Mutating an antibody Fv against a bacterial phage envelope protein

Target, phage envelope protein: MFTVDQIEQAHSKVKSGADFPKYIAEIRQMGVTAFEIWVKDGHTIYFGEDGFQAKSLPQYDALVINDECDRKRFIHYLKIHQQGQTDFYTFCYHCAETGIEKWFVSLDDMLCFYFDKASIEVLEERIPH

Starting Fv, with heavy (HC) and light (LC) chains each numbered sequentially: VH: QVQLVQSGAEVKKPGSSVKVSCKASGYTVTEIAIHWVRQAPGQGLEWMGWIDLEYGVAQYNEKFKGRVTITADKSTSTAYMELSSLRSEDTAVYYCARAKRLLFYWGQGTTVTVSS VL: DIQMTQSPSSLSASVGDRVTITCKASQNIYNSLAWYQQKPGKAPKSLISSASKLQSGVPSRFSGSGSGTDFTLTISSLQPEDFATYFCQQYSYPPYTFGQGTKVEIK

All structures and effects on binding were computed with a model, not measured.

1. HC A33L with HC R101Y gave a predicted gain over the starting design. Leucine kept alanine's backbone hydrogen bond to target Q85 and also reached target I80, plausibly burying more hydrophobic surface. Tyrosine lay against target Q83 and kept the backbone bond to it, but lost the one to target G84. Elsewhere, HC D52 gained a hydrogen bond to target Y77, and HC E31 stopped packing against target K79. Neither mutation could be credited alone, and both entered the parent sequence.

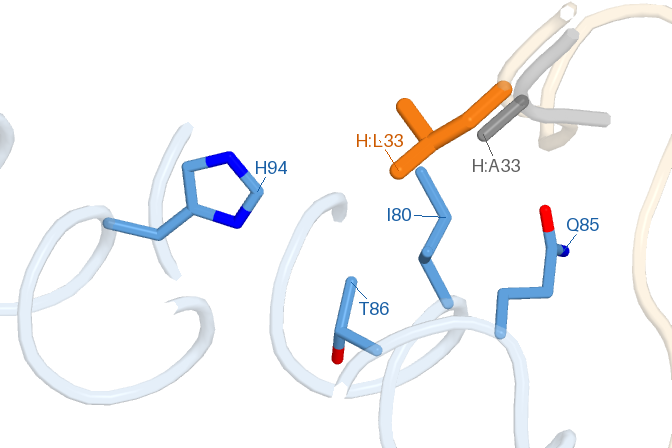
HC A33L beside target I80, Q85, T86 and H94, with the old side chain gray, the new one orange and target residues blue. Only one of the repeated predictions is pictured each time, with dashes for its possible hydrogen bonds; the text goes by what most predictions agree on, which may be fewer bonds.

2. LC S92N and LC P94L together caused a large predicted loss. In the parent sequence, the serine only grazed target D87, while the proline rested against target Y89. The mutant could not be placed reliably on the target, so its contacts were unknown. Losing the contact between the proline and tyrosine rings was a possible cause, and the pair was discarded.

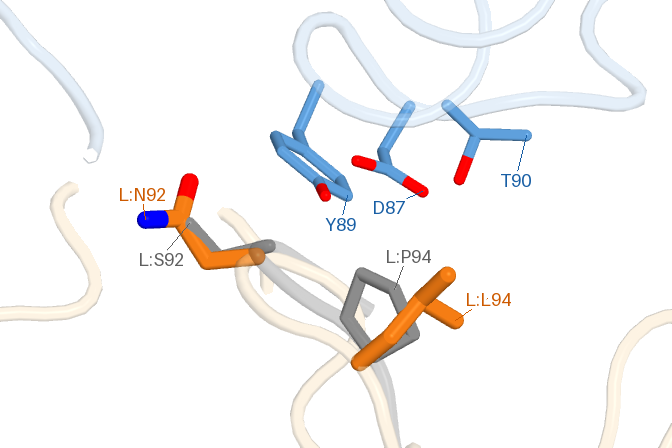
LC S92N and LC P94L laid onto the pose of the parent sequence, near target D87, Y89 and T90.

3. With HC E54G and LC Y93R, the modelled interaction was essentially unchanged. Glycine gave up the glutamate's packing against target H76, while arginine took over the tyrosine's contact with target Y89. HC W50 gained contact with target T86, and LC P94 lost its packing against target Y89. Both original side chains appeared replaceable, although opposing effects could have cancelled. The parent sequence was retained.

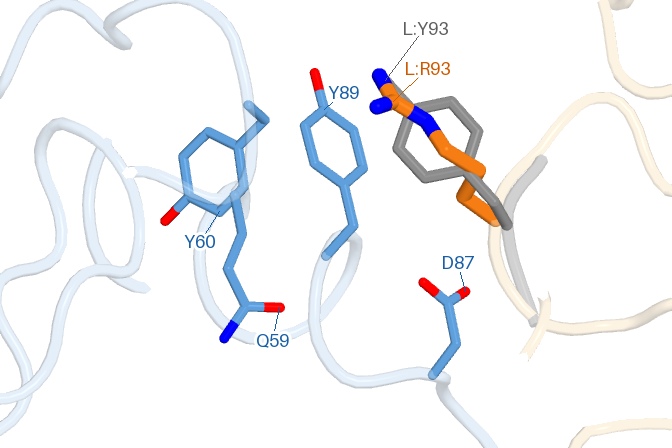
LC Y93R with target Q59, Y60, D87 and Y89.

4. The mutant carrying HC V57Y and LC S50W was expected to bind about as well as the parent sequence. Both larger side chains turned marginal contacts into packing: tyrosine against target R73, and tryptophan against target K15, whose backbone it also hydrogen-bonded. HC E31 regained its packing against target K79, and LC Y96 bonded to target T90. The added contacts did not explain the neutral outcome, and neither mutation was kept.

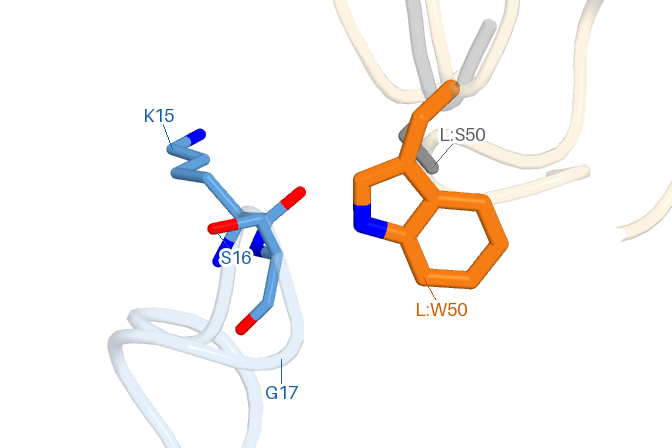
LC S50W beside target K15, S16 and G17.

5. LC Y93R alone made no appreciable difference to predicted binding. Arginine again lay against target Y89, suggesting that its long chain and flat guanidinium group could stand in for an aromatic ring. Comparison with mutant 3 also implied that the HC E54 side chain contributed little. The parent sequence stood.

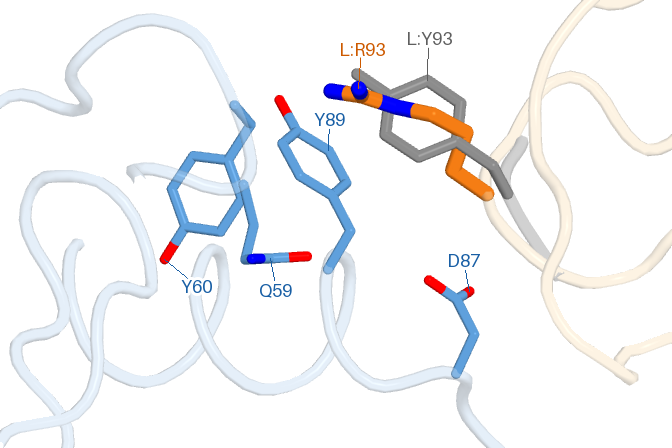
LC Y93R near target Q59, Y60, D87 and Y89.

6. After HC L33W and HC Q59E, the modelled interface deteriorated sharply. Leucine had fitted against target I80 and glutamine against target Y93, but no dependable arrangement emerged for the mutant. Tryptophan may have been too bulky for the space, or the new negative charge may have been poorly accommodated. The two effects could not be separated, and both mutations were dropped.

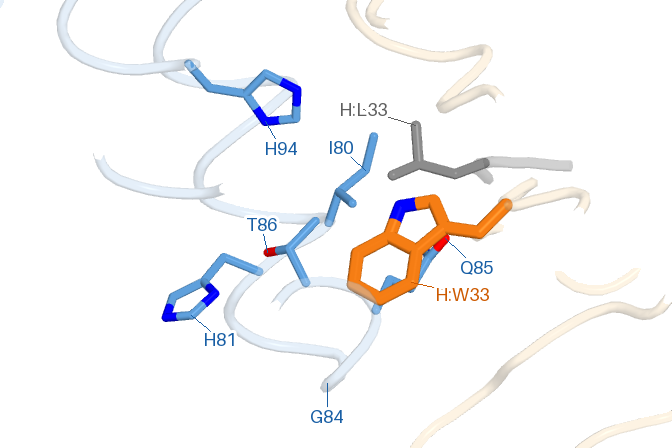
HC L33W superimposed on the pose of the parent sequence, among target I80, H81, G84, Q85, T86 and H94.

7. Combining HC Y55K with LC Y93G produced what was expected to be a much weaker binder. The HC tyrosine had covered R73 and H76 on a target helix, and the LC tyrosine had met target Y89. The mutant's placement was too uncertain to show what replaced these contacts. Lysine could have been repelled by target R73, while glycine removed a side chain and may have loosened its loop. Neither was carried forward.

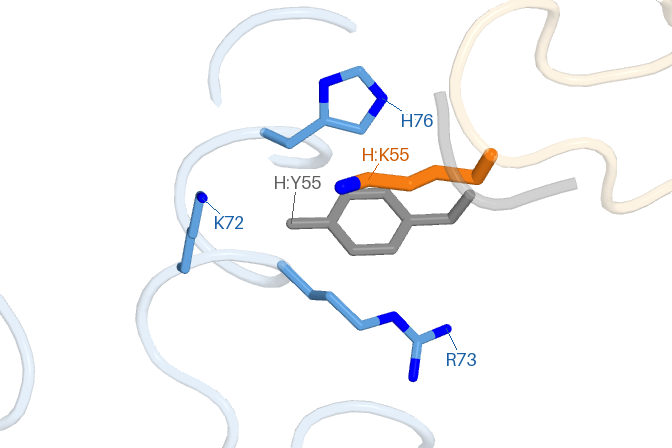
HC Y55K next to target K72, R73 and H76.

8. LC P94L by itself brought a large predicted loss and was rejected. As with mutant 2, no trustworthy complex was obtained, so this mutation was sufficient to reproduce that result without LC S92N. Leucine is hydrophobic too, which suggested that proline offered something more specific: a compact fit against target Y89, or a backbone constraint that shaped CDR-L3.

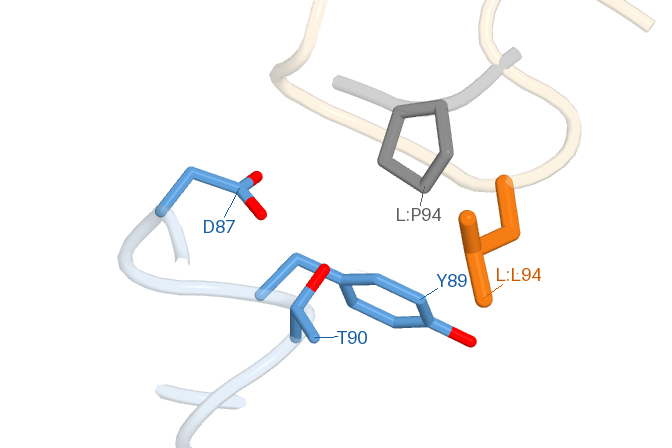
LC P94L with target D87, Y89 and T90.

9. HC L102I plus LC Y93M left the modelled interface about level with that of the parent sequence. Isoleucine preserved leucine's packing and backbone hydrogen bond with target G84, and methionine maintained the contact with target Y89. HC E31 added a hydrogen bond to target Q83. Both sites seemed to accept another sizeable side chain, but the pair was not adopted.

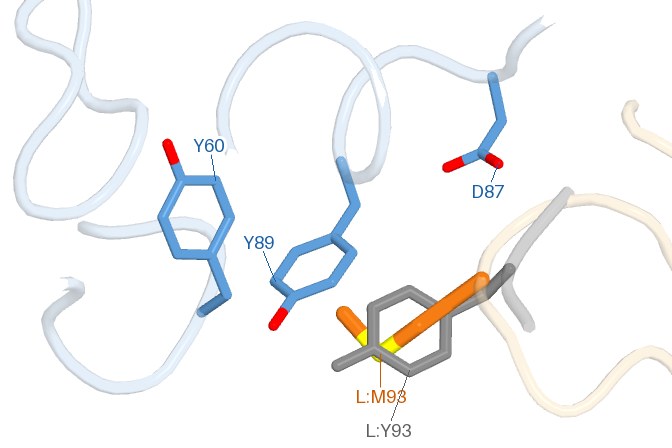
LC Y93M beside target Y60, D87 and Y89.

10. When HC T30N and HC A99H were introduced, the modelled interaction got far weaker. Asparagine, like threonine, only brushed target H76, and histidine, like alanine, sat against target Q85. HC D52 lost its bond to target Y77, but that had also happened in neutral mutants, so the contacts offered no clear explanation. Crowding of the target loop by the larger histidine was one possibility. The parent sequence stayed in place.

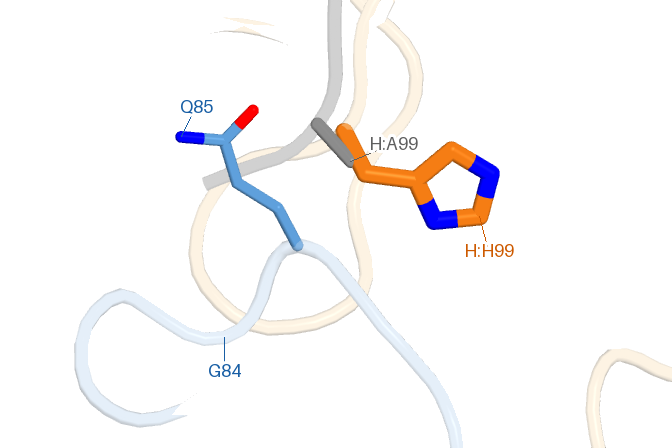
HC A99H next to target G84 and Q85.

11. The pairing of HC Y55S and LC Y93F led to a large predicted loss and was set aside. Phenylalanine still met target Y89, whereas serine made no lasting contact where tyrosine had packed against target R73 and H76. Since LC position 93 had tolerated arginine and methionine, removal of the HC Y55 ring was the likelier cause.

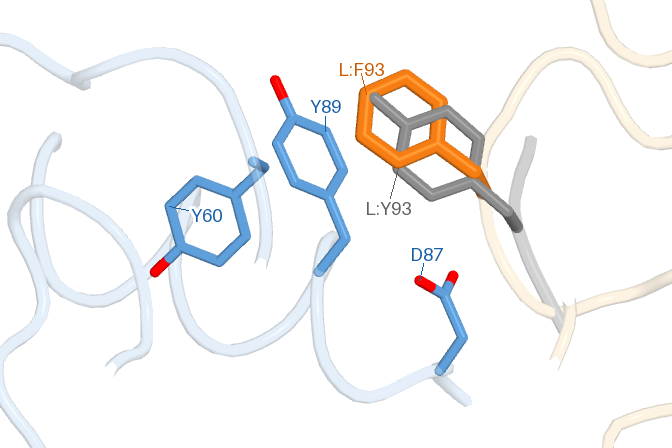
LC Y93F near target Y60, D87 and Y89.

12. HC Y55L together with LC P94Y made the modelled interface deteriorate severely. The original residues had contacted the target at R73 and H76 and at Y89, respectively, and the mutant had no well-defined binding geometry. Both positions had featured in earlier losses, so either mutation could have been responsible. Both were abandoned.

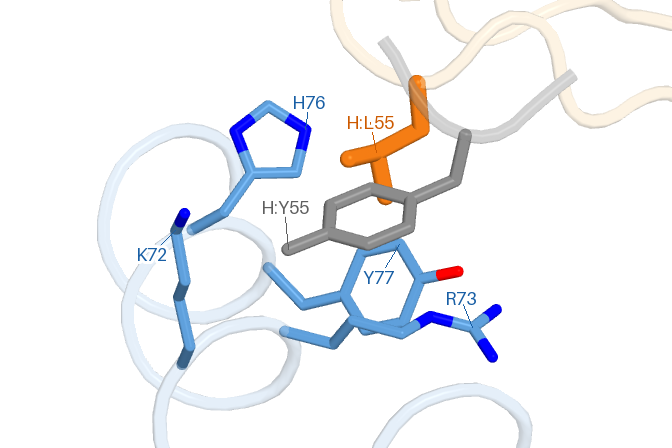
HC Y55L beside target K72, R73, H76 and Y77.

13. The single mutant LC P94T was expected to be a far weaker binder. Where proline had sat firmly against target Y89, threonine only skimmed target D87, Y89 and T90. A small polar residue had now fared as poorly as the larger, nonpolar leucine, supporting the inference that the proline ring itself mattered. The parent sequence kept its proline.

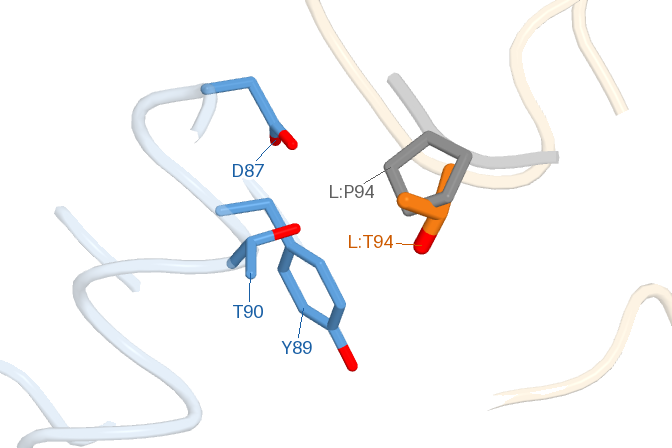
LC P94T among target D87, Y89 and T90.

14. With LC Y91F, the modelled interface improved. Tyrosine had made only glancing contact with target D87, whereas phenylalanine settled against target Q85. LC Y96 also gained a hydrogen bond to target T90, and HC E31 packed against target K79, though both contacts had appeared in the neutral mutant 4. Removing the hydroxyl may have let the ring fit the target loop without burying a polar group. This mutation joined the parent sequence.

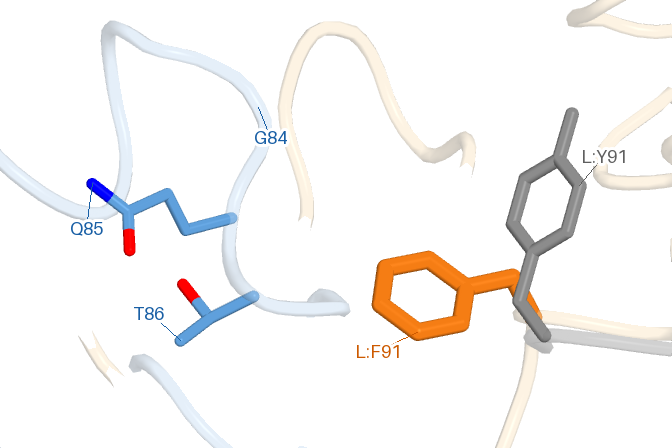
LC Y91F beside target G84, Q85 and T86.

15. On adding HC V57E and HC Y101A, the modelled interaction got stronger. Valine had scarcely reached target R73, but glutamate formed a salt bridge with it and a hydrogen bond to target Y77, despite lying near the like charge of target E97. Alanine retained the backbone bonds to target Q83 and G84 that tyrosine made in the updated parent sequence, so these needed no large side chain. The new polar contacts were a plausible source of the gain, although neither mutation was tested alone. Both were kept.

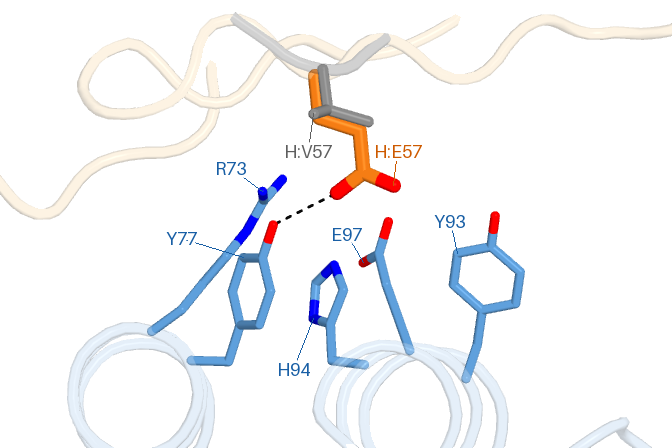
HC V57E with target R73, Y77, Y93, H94 and E97.

Mutant 15 was the best design overall and was expected to be a much stronger binder than the starting Fv. Its net mutations were HC A33L, HC V57E, HC R101A and LC Y91F, and its interface was modelled with confidence.

Final sequence: VH: QVQLVQSGAEVKKPGSSVKVSCKASGYTVTEILIHWVRQAPGQGLEWMGWIDLEYGEAQYNEKFKGRVTITADKSTSTAYMELSSLRSEDTAVYYCARAKALLFYWGQGTTVTVSS VL: DIQMTQSPSSLSASVGDRVTITCKASQNIYNSLAWYQQKPGKAPKSLISSASKLQSGVPSRFSGSGSGTDFTLTISSLQPEDFATYFCQQFSYPPYTFGQGTKVEIK

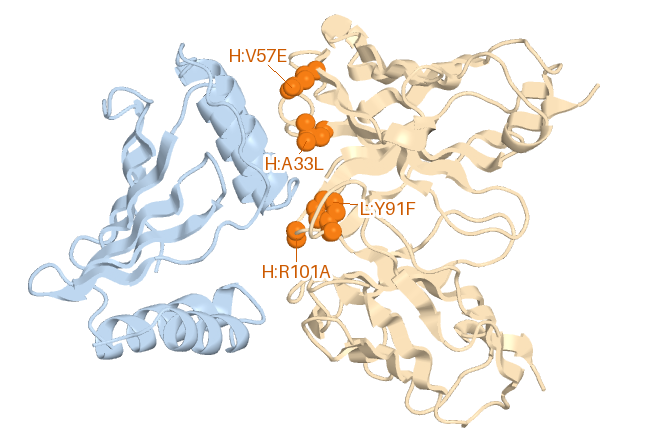
The whole final complex, with the target pale blue, the binder pale orange and side chains that differ from the start as orange spheres.

Along the target helix bearing R73, H76, Y77 and K79, the predictions favored acidic side chains around an aromatic one. HC E57 and HC E31 formed the salt bridges, HC D52 supplied a hydrogen bond, and HC Y55 provided the ring. Every mutant lacking that tyrosine showed a large predicted loss, though each also carried a second mutation.

Around target I80 and the target loop from Q83 to D87, they favored backbone hydrogen bonds supported by nonpolar packing: leucine at HC 33, leucine or isoleucine at HC 102, and phenylalanine at LC 91. Alanine sufficed at HC 99 and HC 101, while LC Y96 bonded to target D87 and T90.

At the target helix bearing Y89, they favored proline at LC 94, with HC W50 and HC Q59 contacting target T90, Y93 and H94. LC 93 accepted tyrosine, arginine or methionine, and HC 54 appeared tolerant as well. The predictions argued most clearly against replacing LC P94, followed by HC Y55. On the weaker evidence of paired mutations, they also discouraged tryptophan at HC 33, histidine at HC 99, glutamate at HC 59 and glycine at LC 93.